# Nanobody design against a Rhodobacterales phosphatase-like domain

A site that mixes charged, polar and greasy side chains poses a chemical problem: a binder must displace water from all of them and give each a suitable partner in return. Here the site lay on a beta-lactamase hydrolase-like protein phosphatase-like domain-containing protein from Rhodobacterales, and the binder was a nanobody (VHH). All structures and all gains or losses in binding were computed, and none was checked by experiment.

Target sequence: MDIRYLTPDFAVSPQIDPAQMPALREAGFTDILCNRPDDEVDADLSFAAMGRAAEAEGLRLHANPIVNGAMTEDNIAAQRRVADAGTKVLAYCRSGTRSTVAWALAMAGTMPTDAIVTAAAQSGYDIRPLAAQIDQRAPG

Starting nanobody: QVQLVESGGALVQPGGSLRLSCAASGFTSKLIEMRWYRQAPGKEREWVAGMDYAWGVTSYEDSVKGRFTISRDDARNTVYLQMNSLKPEDTAVYYCNVFSRRDYWGQGTQVTVSS

Structure prediction before any mutation:
């Protein structure tokens, strides 16, 4: 299980297995954010299947499917709402990249751009190519 | 026909460097993500590094972070893995994986780090 903390309360991961939900609960997560569209996965990793596994452990599963290369403003807003809920969240997609990018764009202006980039880098995601976009989203 | 061809694997001394290449051809759908994996003898294949084609975001497994760098050459449709400060534990067959509607795999290239 490959959990990568962007903050103490928001982590990202590559695709998770339904069998890992107990370990996620034991790690203190209460909310799981699925950034992976169903058309990328087999039925046993579908949002519905992941939702049944999460519910069995008392975890809440949220949908925010992000299509590769087609991230929308609604995606960023949804990532922000889950990140701002004050709970311990694990977001996942295929590699964790979309989950990290959506978080970075969602946090624009709430903290310095270099702090966002540093948090991602500490978790193994080099998002320096996004720095200008993060700056542009930060209100002046 | 879709092909991924890795090259650049060699025998190198500890502390040395290598650059692996993954040349992609025959794709008719958009390339989404590229990853490097490796498999040491008697071990499971493990993820090493990845790159997203849309944003150019790269990611690295902890044991290679700071030593390995993934990059691409759009004109040649090729992705590279620059491997510096090589250690004996980096010895493995290195595989290129590209996702484009589904996963595609190369044949692998052998890296051996030994005195």
């Amino acid at each position: 299980m490959d959990i990568r903390y962007l903050t103490p309360d928001f982590a990202v991961s590559p695709q998770i297995d339904p069998a890992q939900m107990p370990a996620l609960r034991e790690a203190g997560f209460t909310d799981i954010l699925c950034n992976r569209p169903d058309d990328e996965v087999d039925a046993d990793l579908s949002f519905a299947a992941m939702g049944r596994a999460a519910e069995a452990e008392g975890l809440r599963l949220h949908a925010n499917p992000i299509v590769n290369g087609a991230m929308t403003e609604d995606n960023i807003a949804a990532q922000r709402r889950v990140a701002d809920a004050g709970t311990k969240v694990l977001a996942y997609c295929r590699s964790g990249t979309r989950s990290t990018v959506a978080w970075a764009l969602a946090m624009a202006g709430t903290m310095p751009t270099d702090a966002i980039v540093t948090a991602a880098a500490q978790s193994g995601y080099d998002i320096r190519p996004l720095a200008a976009q993060i700056d542009q989203r930060a209100p002046g | 026909q879709v092909q991924l061809v890795e090259s650049g694997g060699a025998l190198v001394q500890p502390g040395g460097s290598l650059r692996l290449s993954c040349a992609a051809s025959g794709f008719t759908s958009k390339l989404i993500e590229m990853r490097w994996y490796r498999q040491a003898p008697g071990k499971e294949r493990e993820w090493v590094a990845g790159m997203d084609y849309a944003w150019g975001v790269t990611s690295y497994e902890d044991s290679v972070k700071g030593r390995f760098t993934i990059s691409r050459d759009d004109a040649r449709n090729t992705v590279y893995l620059q491997m510096n400060s090589l250690k004996p534990e980096d010895t493995a067959v290195y595989y290129c994986n590209v996702f484009s509607r589904r996963d595609y795999w190369g044949q692998g290239t052998q890296v051996t780090v030994s005195s």

Residues are numbered sequentially along each chain, without an antibody numbering scheme. A script made each design by changing the nanobody that was the best so far, called the parent.

## CDR2 and CDR3

The first design combined V57R in CDR2 with D103W in CDR3. The starting nanobody had no reliable docking position, so neither old residue had known partners. The pair was predicted to reduce affinity. The complex remained uncertain, leaving no contacts to explain the loss or assign it to either change.

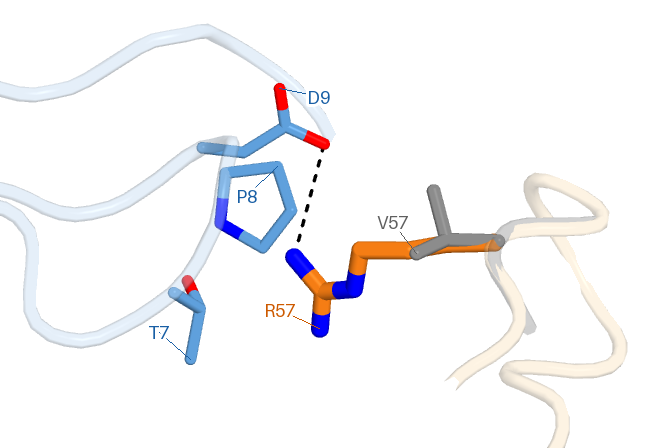
V57R near target T7, P8 and D9, with the old binder laid onto the new pose; close-ups show the old side chain in gray, the new in orange and target residues in blue. Each close-up shows one of several predicted models, with close polar atoms joined by dashes; the description keeps to bonds found in a majority of the models.

D103Y alone replaced the same aspartate, its partners still unknown, with an aromatic residue. Binding was expected to be weaker than the parent's. Again no dependable pose emerged to suggest why, and the starting sequence stayed the parent.

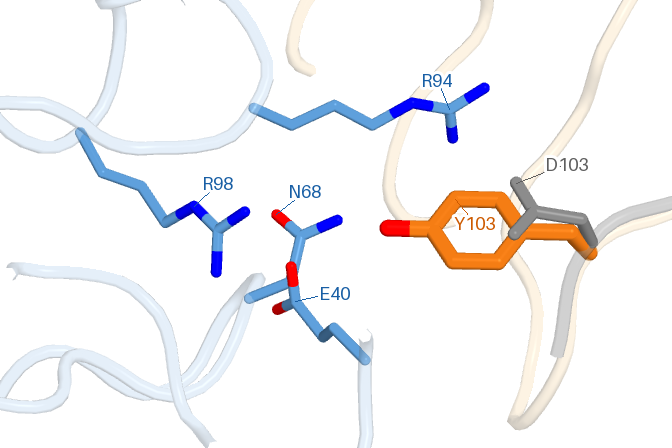
D103Y with target E40, N68, R94 and R98, the old binder laid onto the new pose.

G56F and S59Y put aromatic rings at two small CDR2 residues, neither with established contacts. The predicted hold on the target became tighter, and this design became the parent. The complex now had a credible pose, with Y59 lying against the target's S95 and Y125 while F56 only grazed its P129. The added ring surface may have helped seat the loop, though the two changes were not tested separately.

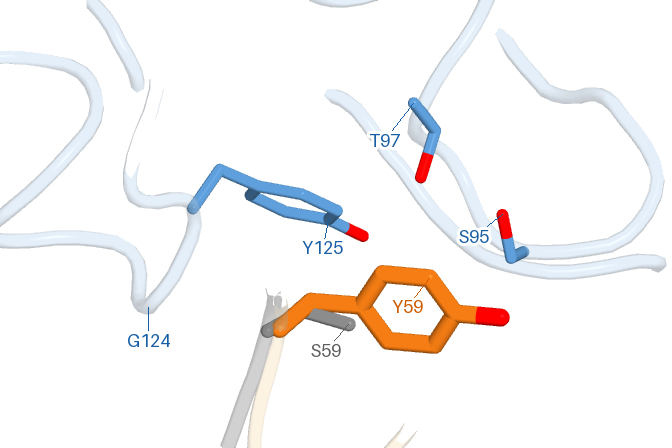
S59Y with target S95, T97, G124 and Y125.

## CDR1

E33Y replaced a glutamate that formed a salt bridge with the target's R94 and a hydrogen bond to its S95. With it in place, the binder appeared in the model to fall far short of the parent. No trustworthy pose remained. Tyrosine can form hydrogen bonds, but it is bulky and neutral, so it probably could not stand in for a carboxylate beside arginine.

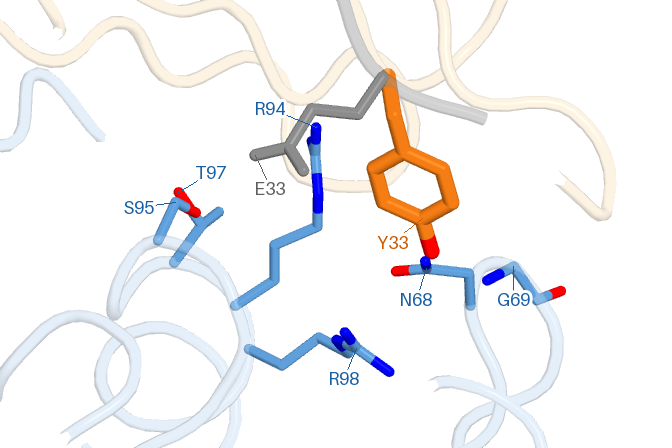
E33Y with target R94, S95, T97 and R98, the variant laid onto the earlier design's pose.

I32P altered the neighboring isoleucine, which rested on the target's N68. The computed outcome was a large loss of engagement, and the docking again became uncertain. Proline restricts the backbone and lacks an amide hydrogen, so it may have distorted the stretch carrying the binder's E33 as well as removing the isoleucine's packing. Neither CDR1 change was kept.

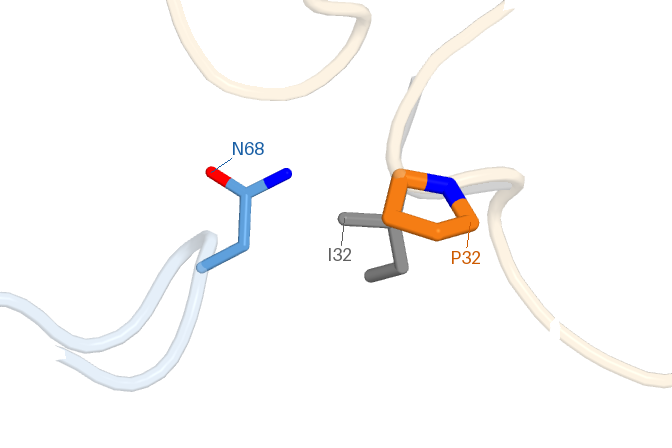
I32P with target N68.

## The CDR2 face and CDR3 edge

F56P and Y59V came together, replacing the ring that brushed the target's P129 and the ring that lay on its S95 and Y125. The pair was modelled as affinity-reducing and was dropped. P56 packed against the target's P129 and L130, while V59 kept Y125 but lost S95. Elsewhere, the binder's E33 gained packing on target R94, its D52 and A54 engaged target N68, and its W55 lost packing on target R98. The lost contacts may have outweighed the new ones, but neither change could be singled out.

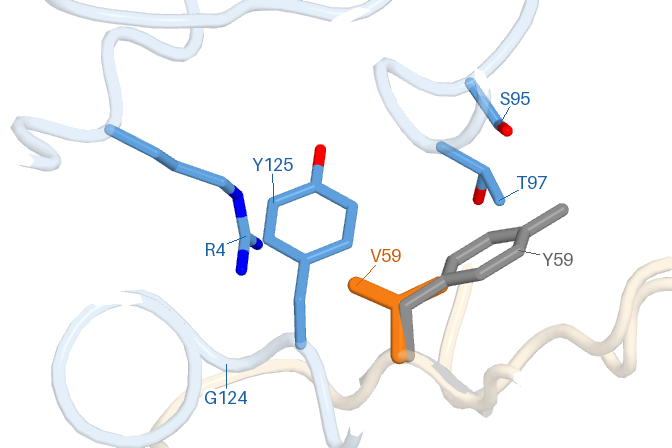
Y59V with target S95, T97, G124 and Y125.

F99Y added a hydroxyl to a CDR3 ring in glancing contact with the target's E40 and R94. Binding was expected to be stronger than the parent's, and the change was carried forward. Y99 touched only R94, still lightly, so the contacts did not explain the gain. A hydroxyl might simply suit these charged surroundings better than a bare ring.

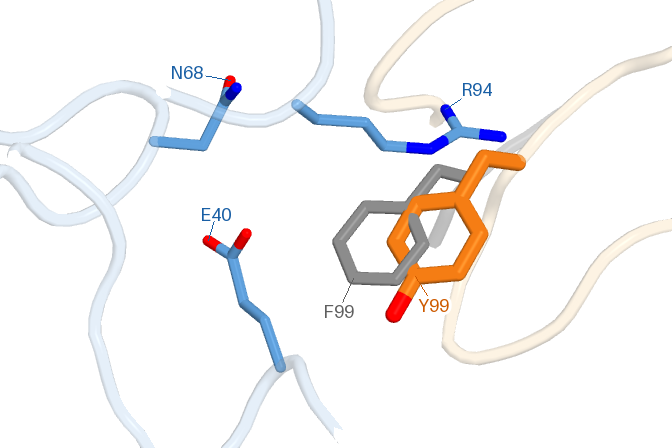
F99Y with target E40, N68 and R94.

Y59T shortened the side chain that spanned the target's S95 and Y125. The modelled grip became much looser, and tyrosine stayed. Like valine before it, T59 reached Y125 but not S95. Because this change came alone, it showed that position 59 mattered, probably because a short, branched side chain could not cover both residues.

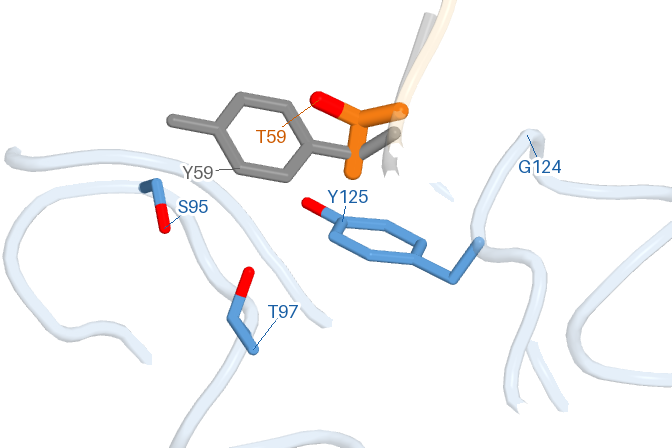
Y59T with target S95, T97, G124 and Y125.

V57L and Y59F enlarged a valine packed on the target's T97 and I127 and removed the hydroxyl from the tyrosine on its S95 and Y125. This binder was predicted to perform far below the parent and was set aside. It could not be placed reliably on the target. Leucine may have crowded a snug spot, or the hydroxyl may have mattered; the design could not distinguish the two.

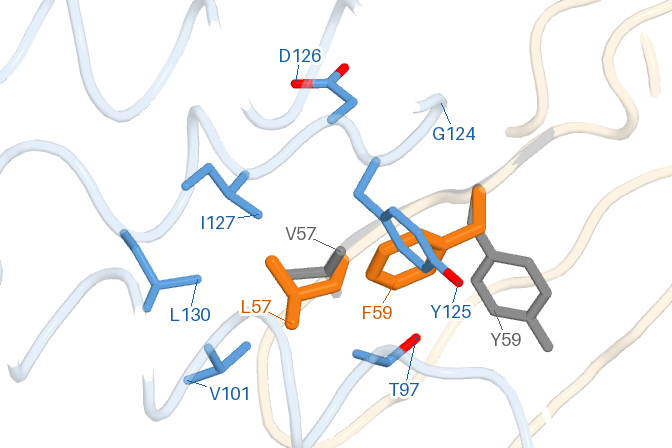
V57L and Y59F with target T97, Y125 and I127, the variant laid onto the earlier design's pose.

## CDR2 from positions 52 to 58

Y53G removed a side chain that had no consistent contact with the target. The predicted result was a large loss of engagement, with no credible pose, and the change was discarded. Target contacts could not account for this. The tyrosine may have supported the shape of CDR2, which a flexible glycine would hold less well.

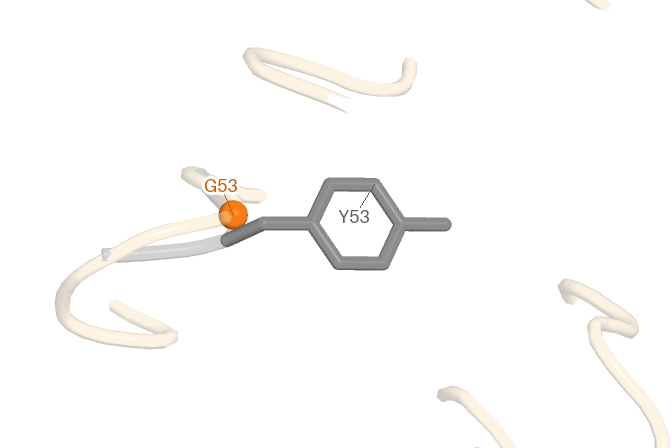
Y53G, with no target residue close enough to be drawn.

A54F enlarged an alanine that only skimmed the target's N68 and G69. It was computed to enhance affinity, and this design became the parent. F54 packed against both residues. Glycine leaves its backbone exposed, and a flat ring probably covered this stretch of loop in a way that a methyl group could not.

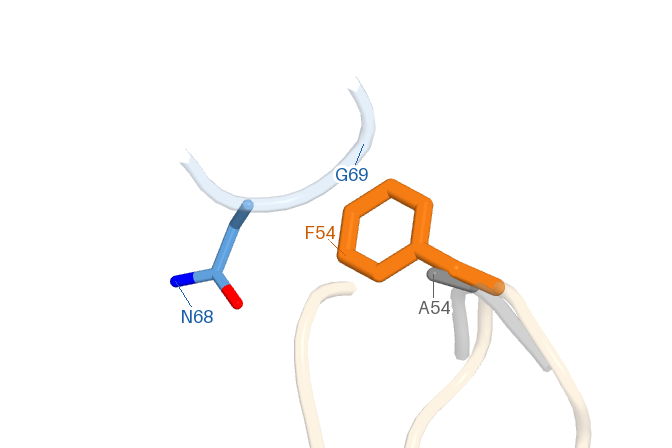
A54F with target N68 and G69.

D52N exchanged an aspartate lying against the target's T97 for its neutral amide. Binding was expected to be much weaker than the parent's, so aspartate stayed. Yet N52 kept T97 and gained a hydrogen bond to target N68, and the binder's F56 now packed on target P129. These contacts did not explain the loss. The negative charge may have suited a site containing arginines, or the carboxylate may have helped organize the loop.

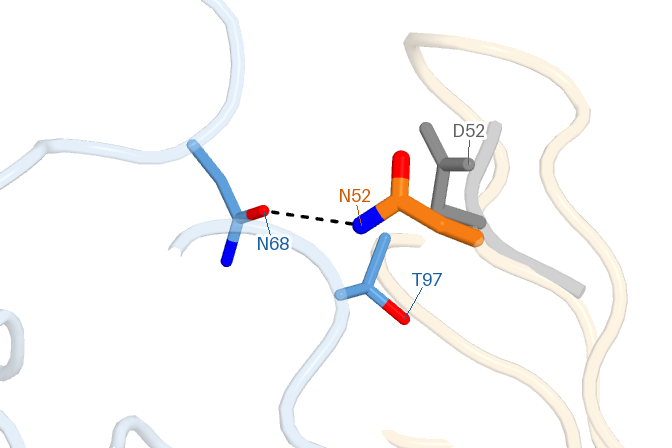
D52N with target N68 and T97.

F54V put a small, branched side chain in place of the ring on the target's N68 and G69. The predicted hold was far looser, and the parent was unchanged. V54 retained G69 but lost N68, suggesting that valine offered too little surface for this patch.

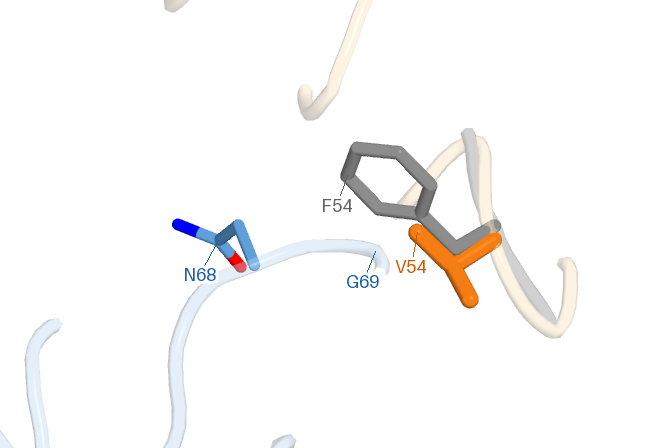
F54V with target N68 and G69.

T58H changed a residue whose backbone hydrogen-bonded to the backbone of the target's D126. In the model, this binder appeared to underperform the parent, and it was not kept. H58 made the same bond, so the contacts gave no reason for the decline. The larger ring may have been awkward to accommodate.

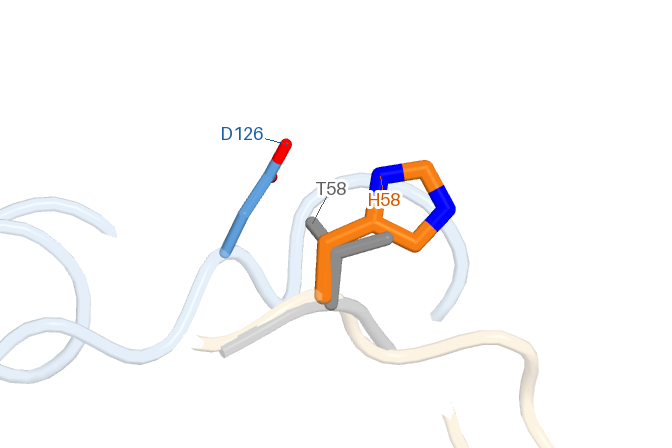
T58H with target D126.

T58A instead trimmed that threonine, bonded through its backbone to target D126, to a methyl side chain. Predicted engagement was essentially unchanged, and the parent kept threonine. A58 preserved the bond. Together with the histidine result, this suggested that the main chain did the work here, with a small side chain sufficient and a bulky one less welcome.

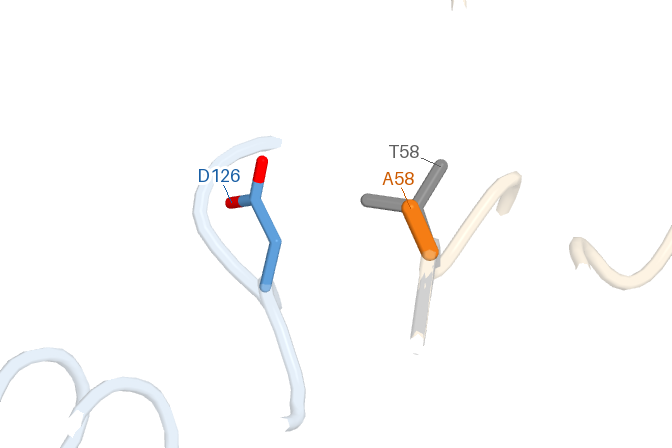
T58A with target D126.

F54L offered a larger aliphatic substitute for the ring covering the target's N68 and G69. It was predicted to reduce affinity sharply and was dropped. L54, like valine, packed only on G69. Hydrophobicity alone therefore seemed insufficient, and the breadth and flatness of phenylalanine best explained its advantage over alanine, valine and leucine.

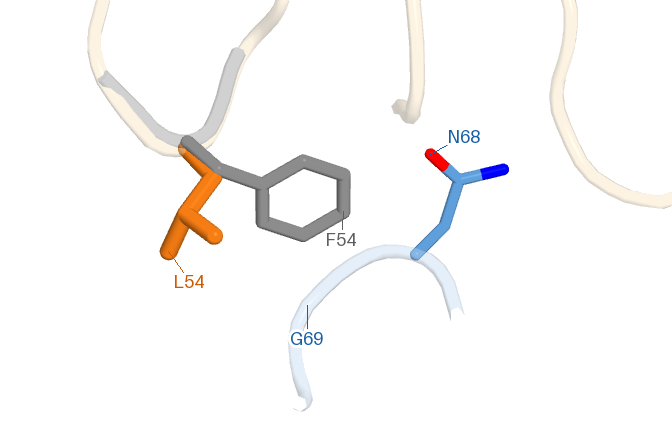
F54L with target N68 and G69.

## Position 35 in CDR1

R35E reversed the charge of an arginine that sat close to the target's R94, itself positive. Binding was expected to be stronger than the parent's, and the change was kept. E35 formed a salt bridge with R94, so a likely repulsion had become an attraction. The binder's N97 also gained a hydrogen bond to R94, and its W55 gained packing on target T97.

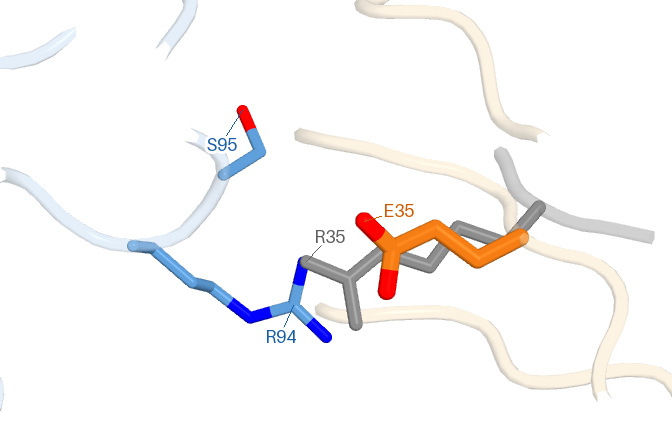
R35E with target R94 and S95.

## The assembled interface

The best design overall carried R35E, A54F, G56F, S59Y and F99Y. It was predicted to bind far better than the starting nanobody, and its interface was modelled with confidence.

Final nanobody: QVQLVESGGALVQPGGSLRLSCAASGFTSKLIEMEWYRQAPGKEREWVAGMDYFWFVTYYEDSVKGRFTISRDDARNTVYLQMNSLKPEDTAVYYCNVYSRRDYWGQGTQVTVSS

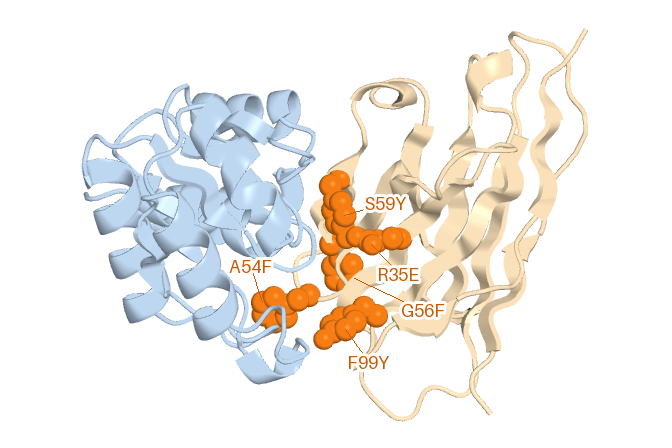
The whole final complex, with the target in pale blue, the binder in pale orange and side chains that differ from the start as orange spheres.

## What the target wants from a binder

The predictions favored negative charge around the target's R94. In the final model, the binder's E33, E35 and D103 formed salt bridges with it, N97 hydrogen-bonded to it and Y99 packed against it. An arginine at binder position 35 was disfavored, as were aromatic replacements for E33 and D103.

In CDR2, the predictions favored broad rings at binder positions 54 and 59. F54 lay on the target's G69, though its packing on N68 was absent from the final model, and Y59 spanned target S95 and Y125. Between them, binder V57 met target T97, Y125 and I127. Binder W55, never varied, packed on target M71, T97, R98, V101 and L130. The value of F56 was never isolated.

Backbone bonds joined binder T58 to target D126 and binder Y60 to target G124, and either threonine or alanine served at position 58. The nanobody's framework also took part, with W47 and Y60 meeting target R4 and K65 bonding to the backbone of target Q122.

The predictions argued against aliphatic residues at binder position 54, short side chains at 59 and histidine at 58. They also favored leaving the binder's I32, D52 and Y53 in place, since proline, asparagine and glycine, respectively, each brought a large computed loss.